Scientist: The target is a DUF3006 domain-containing protein, or possibly one domain of it: MEIKVGQYYALESTEEGSTEVNIIKILPNKPNMLDVFVCTETLYIKDGQVCDLYTNDWVKDSIQREATESEIQLFKNTREKMSDLKSYGELVSSE

The starting binder is a nanobody: QVQLVESGGGLVQAGGSLRLSCAASGFTSTNYVSAWFRRAPGKEREFVAYIYSTTGRTEYTDSVKGRFTISRDHAKNTVSLQMNSLRPEDTAVYYCAKFVVGMPASSGYWGQGTRVTVSA

Predicted structure:
């Protein structure tokens, strides 16, 4: 599977009855980054609950599939929600 | 508890050879990437070479291609870096690292480094 910047992918695991899904958006590689890694923005989901949205690097071969349309929408909605909260927090703290 | 320990560093004259080794303890993954990085005085850490545990596929930074060879020994759980035709610009602290497939790169394991000095 060819990995493209700006596209969305996923990796899943199920261990001991717990399910983790990471929905990732591919970012441009950093200078001098190994081609075995991919720079991403990651939406971390545990047992169906969104837990975090953060920048992370993954071993490229960890990627299992393309993200579904609904997963992409969840990612975008979560980013938008977090951006709104950050803007509010910055306004309040600047006072 | 995972520990990576590098060995084989030292002082060598230009044109010489050194072989670095990385021993792992407490490491149980079977699907990972082993890598060597180096940090020269006053510079940022840079990639040197990597090898996949499963396929043995390798890659090297351009400046060491044809001179350095990364290899693995599954039985001893070690990874080695054979460095031939050494140059003064190869002077650095060399670090081994391991990155598990399916885990974030930030959860990778690093050794403390072994110093290589190449004199003119």
């Amino acid at each position: 599977m060819e990995i493209k910047v700006g596209q969305y992918y996923a990796l899943e695991s199920t261990e001991e009855g717990s399910t983790e899904v990471n929905i990732i958006k591919i970012l441009p590689n950093k200078p001098n980054m190994l081609d075995v890694f991919v720079c991403t923005e990651t939406l971390y989901i545990k047992d169906g609950q969104v837990c975090d949205l953060y920048t992370n690097d993954w071993v490229k071969d960890s990627i299992q599939r393309e993200a579904t349309e609904s997963e992409i929408q969840l990612f975008k909605n979560t980013r938008e929600k977090m951006s709104d909260l950050k803007s509010y927090g910055e306004l309040v703290s600047s006072e | 508890q995972v520990q990576l320990v590098e060995s084989g560093g030292g002082l060598v004259q230009a044109g010489g050879s050194l072989r670095l080794s990385c021993a792992a303890s407490g490491f149980t993954s079977t699907n990972y990437v082993s890598a060597w990085f180096r940090r020269a005085p006053g510079k940022e850490r840079e990639f040197v070479a990597y090898i996949y545990s499963t396929t043995g596929r390798t890659e090297y930074t351009d400046s060491v291609k044809g001179r350095f060879t990364i290899s693995r020994d599954h039985a001893k759980n070690t990874v080695s870096l054979q460095m031939n035709s050494l140059r003064p610009e190869d002077t650095a602290v060399y670090y081994c690292a391991k990155f598990v497939v399916g885990m974030p790169a930030s959860s990778g394991y690093w050794g403390q480094g072994t110093r290589v000095t190449v004199s003119a």

How does it sit on the target?

Colleague: The prediction finds no reliable placement for it. Every structure here is modelled, and every effect rests on a computed assessment of the interface, not a measurement. Residues are numbered sequentially along each chain, not by an antibody scheme.

Scientist: What do M103G and S106R do in the binder's CDR3 loop?

Colleague: Predicted affinity decreases. Glycine removes a side chain and loosens the backbone, while arginine adds a long cation. Neither design has a dependable pose, so contacts cannot explain the loss.

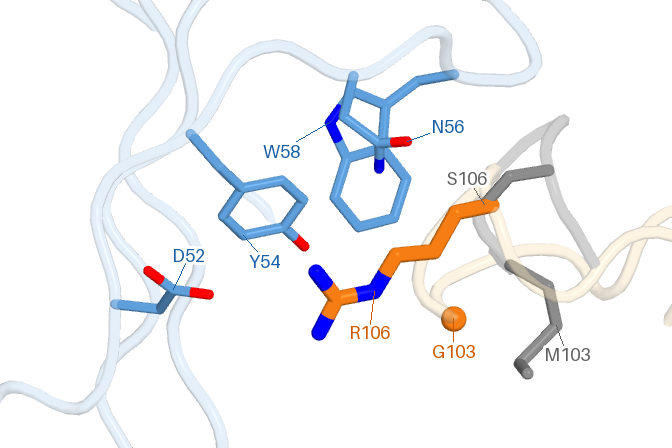
M103G and S106R with target D52, Y54, N56 and W58, showing old side chains in gray, new ones in orange and target residues in blue. Each close-up shows one of several predicted models, with close polar atoms joined by dashes; the discussion ignores those that don't recur across predictions.

Scientist: And S106R alone?

Colleague: Predicted affinity is essentially unchanged, and the placement stays uncertain. That points to M103G as the costly half of the pair. The starting design remains the current lead.

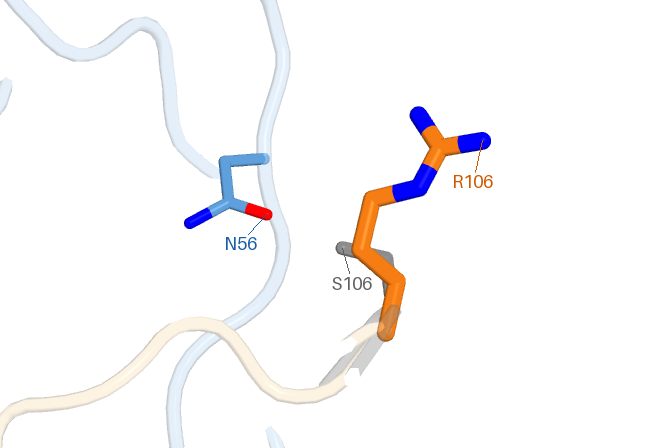
S106R beside target N56.

Scientist: What about V100A, also in CDR3?

Colleague: It decreases predicted affinity. Alanine trims two methyl groups, but without a settled pose there is no telling what they contribute.

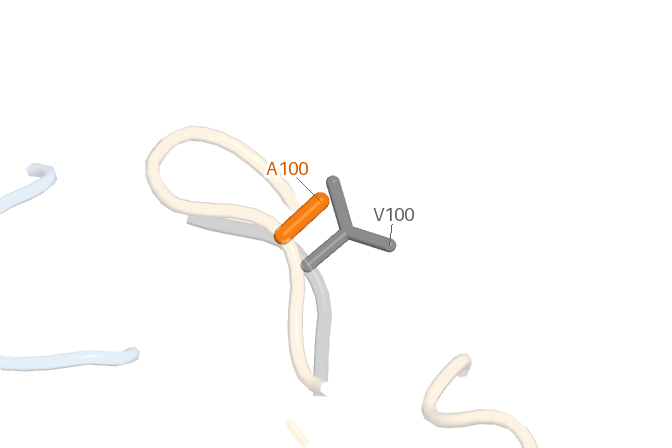
V100A, with no target residue near enough to draw.

Scientist: How does Y52K in CDR2 fare?

Colleague: Predicted affinity increases, and this mutant becomes the current lead. A credible pose appears, in which binder K52 forms a salt bridge with D61 on a target helix. Neutral tyrosine cannot make that charge pair, so it plausibly helps fix the orientation.

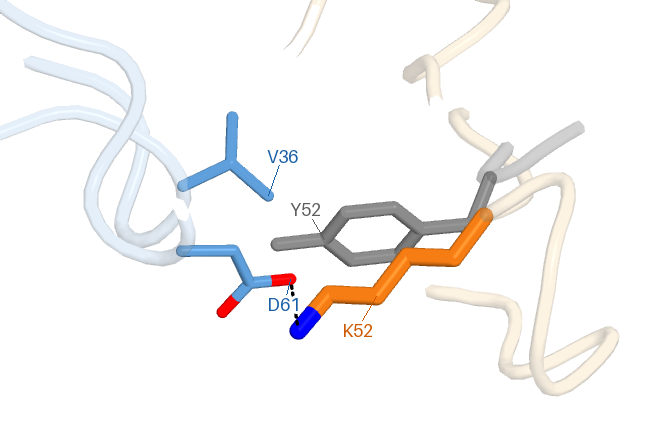
Y52K with target V36 and D61.

Scientist: Keeping K52, what if CDR3 takes V100I, V101Y and A105F?

Colleague: There is a large decrease in predicted affinity. In the current lead, binder V100 grazes target V59, V101 rests on target D61 and S62, and A105 lies against target F37 and D57, with a backbone hydrogen bond to D57. Enlarging all three leaves no reliable pose. Crowding is plausible, though no single mutation can be blamed.

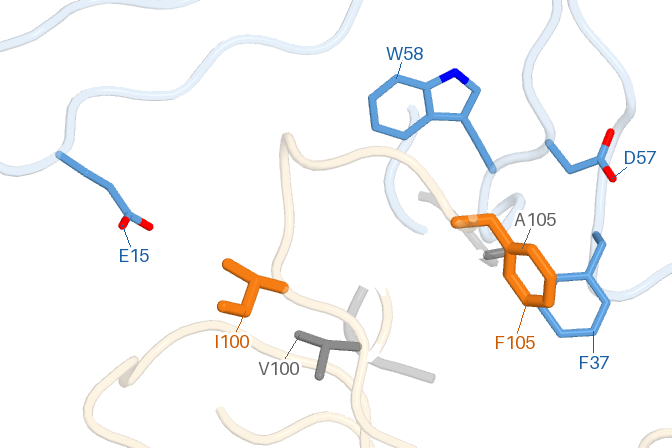
A105F and V100I with target E15, F37, D57 and W58.

Scientist: And M103Q, A105T and S106R in that loop?

Colleague: Together they increase predicted affinity, and all three are carried forward. Binder T105 keeps alanine's contacts, adds packing on target W58 and makes another hydrogen bond to the D57 backbone, as a small hydroxyl can beside a strand. Binder R106 lies against target Y54, whereas serine only brushes N56. Position 103 stays peripheral. Binder V33 and V101 gain contact with target V59, while binder F37 leaves target L34. The credit cannot be divided among the three.

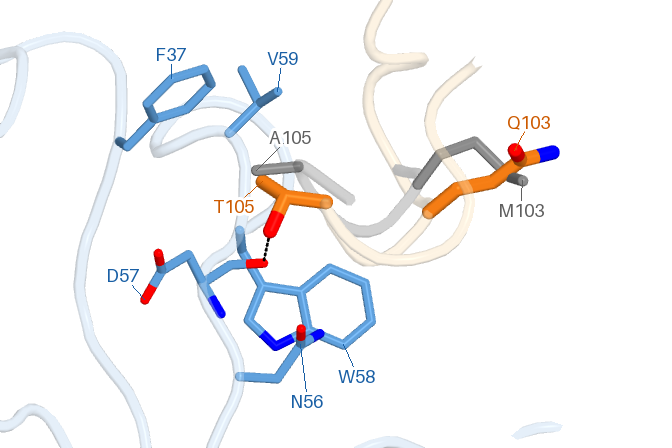
A105T and M103Q with target F37, N56, D57, W58 and V59.

Scientist: What comes of V33I in CDR1 with V101I in CDR3?

Colleague: Predicted affinity decreases. Each isoleucine adds a carbon but keeps valine's partners: target V59 for position 33, and target V59, D61 and S62 for position 101. The contacts do not explain the drop.

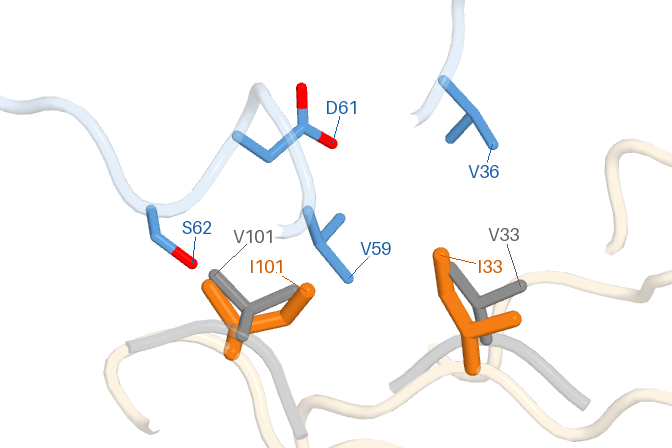
V33I and V101I with target V36, V59, D61 and S62.

Scientist: Suppose V101I is paired with F99L, also in CDR3?

Colleague: That mutant shows a steep decrease in predicted affinity. Binder L99 still meets target F37, though without an aromatic ring, and binder F47 joins it there. I101 keeps the same neighbours. This pair alone cannot show which mutation is responsible.

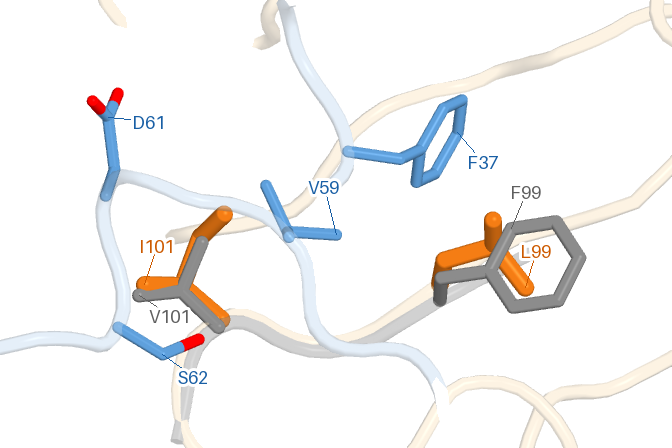
F99L and V101I with target F37, V59, D61 and S62.

Scientist: What does V101I do by itself?

Colleague: Predicted affinity again decreases sharply, so F99L is not needed to explain the previous loss. Binder I101 still touches target V59, D61 and S62. Around it, binder F37 gains target F37, and binder F99 replaces V33 against target V59. The extra bulk may shift the packing, but the size of the loss is unexplained.

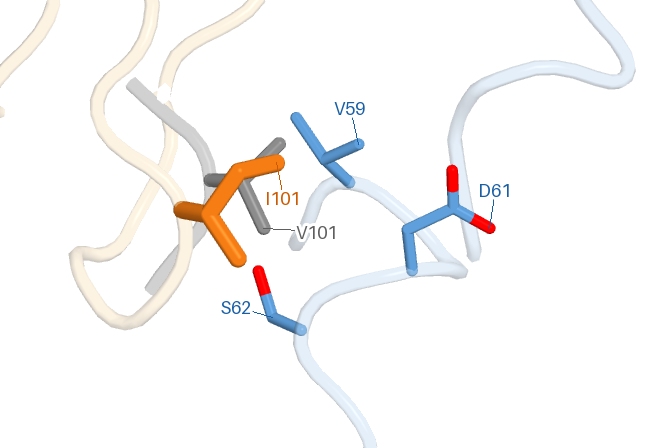
V101I with target V59, D61 and S62.

Scientist: And V101I with S34T in CDR1?

Colleague: Predicted affinity increases, and both mutations enter the current lead. Neither serine nor threonine at 34 touches the target consistently, and I101 has its usual partners. In the binder's framework, F37 now reaches target L91, and E44 packs against and hydrogen-bonds to target S93. Binder T105 loses contact with target F37. Since V101I alone is harmful, S34T makes the difference here, perhaps by adjusting how the nanobody supports its loops. Its effect without I101 is unknown.

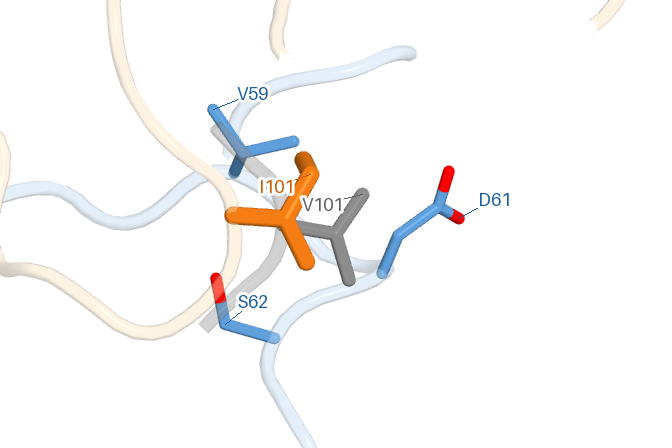
V101I against target V59, D61 and S62.

Scientist: How about K52L in CDR2 with T105F and R106W in CDR3?

Colleague: They greatly decrease predicted affinity, and the pose becomes uncertain. In the current lead, binder K52 pairs with target D61, T105 hydrogen-bonds to target N56, D57 and G89, and R106 lies on target Y54 and Y88. The hydrophobic replacements remove two charges and a hydroxyl, any of which could matter.

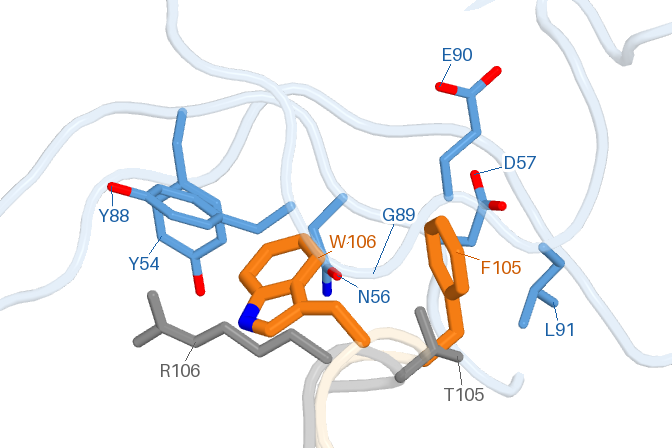
T105F and R106W laid onto the earlier design's pose, with target Y54, N56, D57, Y88, G89 and L91.

Scientist: What does P104V do in CDR3?

Colleague: Predicted affinity decreases markedly. Binder P104 rests against target W58, while the valine mutant has no trustworthy placement. Proline both fits against aromatic faces and restricts the backbone, so it may hold the loop in shape for its neighbours.

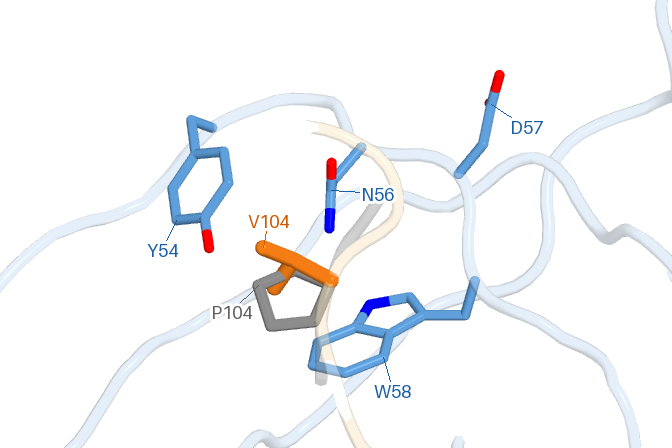
P104V with target Y54, N56, D57 and W58.

Scientist: And T105V, next door?

Colleague: A large decrease in predicted affinity follows. Valine has nearly threonine's shape, with a methyl replacing the hydroxyl. It packs against target F37, D57 and W58 and retains the backbone pairing with D57, but the other hydrogen bonds, to target N56 and the D57 and G89 backbones, disappear. Binder V33 and F37 also lose target V59 and L91, respectively, and binder E44 loses its hydrogen bond to target S93. The hydroxyl appears to anchor this region.

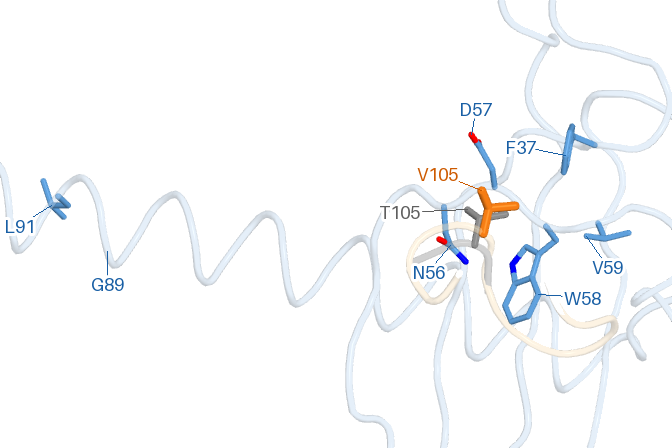
T105V with target F37, N56, D57, W58, G89 and L91.

Scientist: What about R106Y, one step along?

Colleague: This mutation strongly decreases predicted affinity. Tyrosine touches target Y54 and N56 but lacks arginine's contact with Y88 and its backbone hydrogen bond to N56. Binder T105 regains target F37, while binder F37 and E44 lose target L91 and S93. Arginine's long, flexible chain may help span the target's strand and its C-terminal loop.

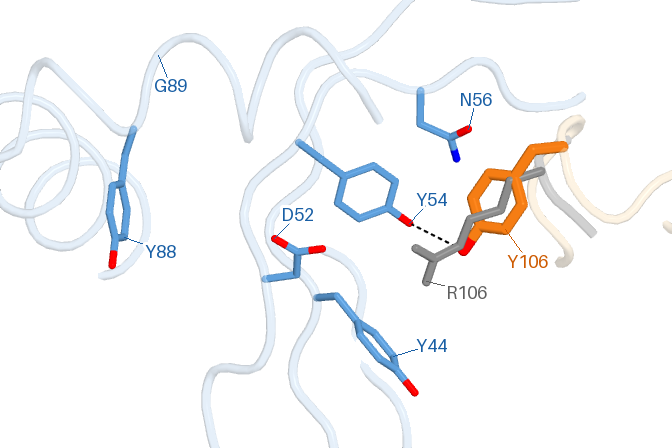
R106Y with target Y44, D52, Y54, N56, Y88 and G89.

Scientist: How does R57K in CDR2 do with P104I and T105M?

Colleague: Predicted affinity decreases steeply, with no dependable pose. Binder R57 forms a salt bridge with target D35 in the current lead, and lysine keeps the charge with less reach. Losing the proline and the hydroxyl could suffice, given the single mutants, so R57K cannot be judged.

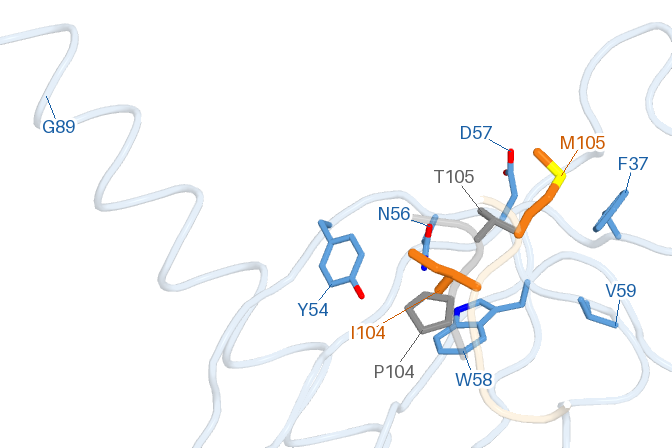
P104I and T105M with target F37, Y54, N56, D57, W58 and G89.

Scientist: And K52R and E59A in CDR2, with T105H?

Colleague: The decrease in predicted affinity is large, and the placement is unresolved. Binder E59 sits near the like charge of target D35, yet it also hydrogen-bonds to that residue's backbone and packs against it and L34. Alanine would give up that bond along with any repulsion. K52R keeps its charge, while T105H swaps the hydroxyl for a ring. Their effects cannot be separated.

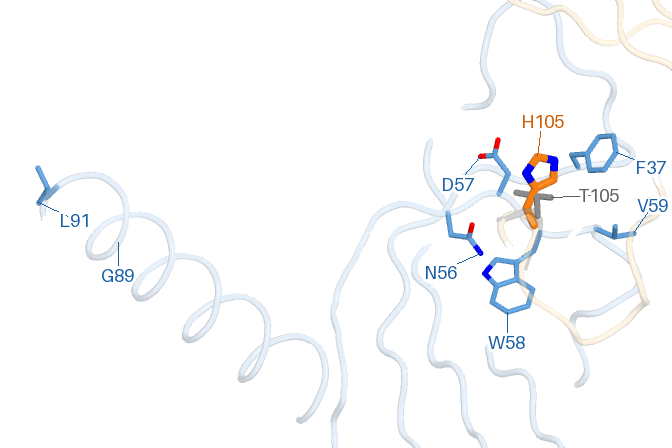
T105H with target F37, N56, D57, W58, G89 and L91.

Scientist: What if T105H comes with A35L in CDR1 and V100K in CDR3?

Colleague: Predicted affinity decreases heavily, and no clear pose emerges. Binder A35 and V100 only skim target F37 and S62, respectively, but light contact need not mean room for bulk or charge. Losing T105 may also be enough by itself.

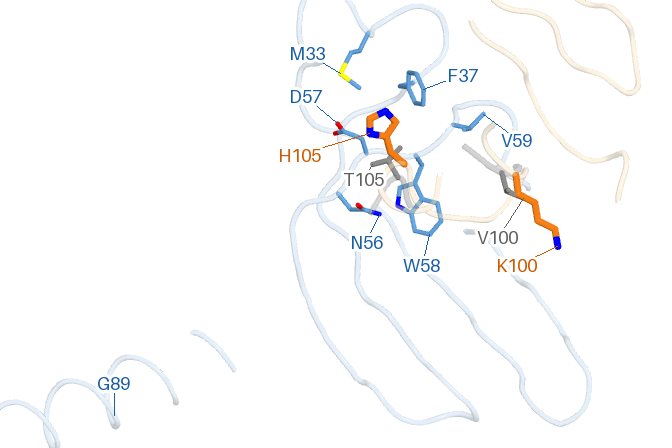
T105H and V100K with target M33, F37, N56, D57, W58 and V59.

Scientist: What about Y50F in CDR2 with G102Y and P104R in CDR3?

Colleague: This mutant sharply decreases predicted affinity and cannot be placed reliably. Binder Y50 lies on target L34 and V36 and hydrogen-bonds to D35, which phenylalanine's side chain cannot do. Binder G102 bonds through its backbone to target S62, where tyrosine may not fit, and P104R removes the proline against target W58. Any of these could contribute.

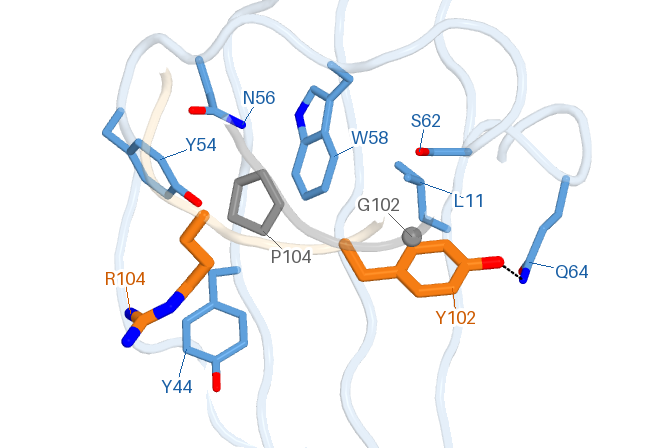
G102Y and P104R with target L11, Y44, Y54, N56, W58, S62 and Q64.

Scientist: Which design comes out best overall?

Colleague: The one carrying S34T, Y52K, V101I, M103Q, A105T and R106 from the S106R mutation: QVQLVESGGGLVQAGGSLRLSCAASGFTSTNYVTAWFRRAPGKEREFVAYIKSTTGRTEYTDSVKGRFTISRDHAKNTVSLQMNSLRPEDTAVYYCAKFVIGQPTRSGYWGQGTRVTVSA

Its predicted affinity is far above that of the start, though the modelled interface is only moderately certain.

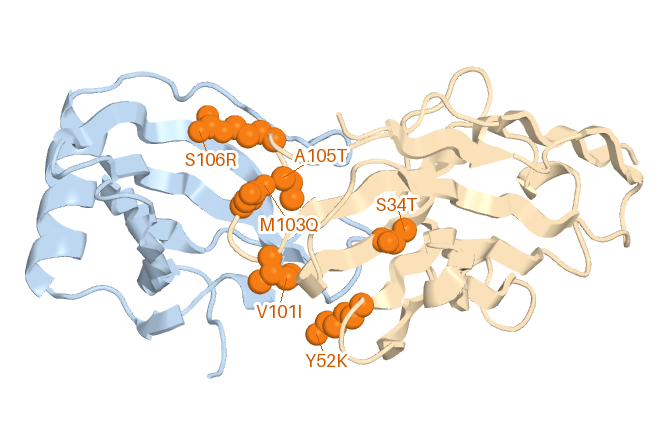
The final complex, with the target pale blue, the binder pale orange and side chains that differ from the start as orange spheres.

Scientist: So what does this target want from a binder?

Colleague: The predictions favor a CDR3 that lies along the target strand around N56 to W58. That means proline at 104 against target W58, a small hydroxyl-bearing threonine at 105 for hydrogen bonds, and arginine at 106 reaching target Y54 and Y88. In CDR2 they favor lysine at 52 opposite target D61. Isoleucine at 101 is favored only alongside T34.

Other binder positions contribute in the model but are never changed alone: Y50, R57 and E59 surround target D35, G102 meets target S62, and the aromatic F37, F47, F99 and W110 gather around target L91.

The predictions disfavor valine at 104 or 105, tyrosine at 106, and combinations that load CDR3 with bulky hydrophobic side chains. Even a replacement of nearly the same shape can cost much predicted affinity when it gives up hydrogen bonds to the target's backbone.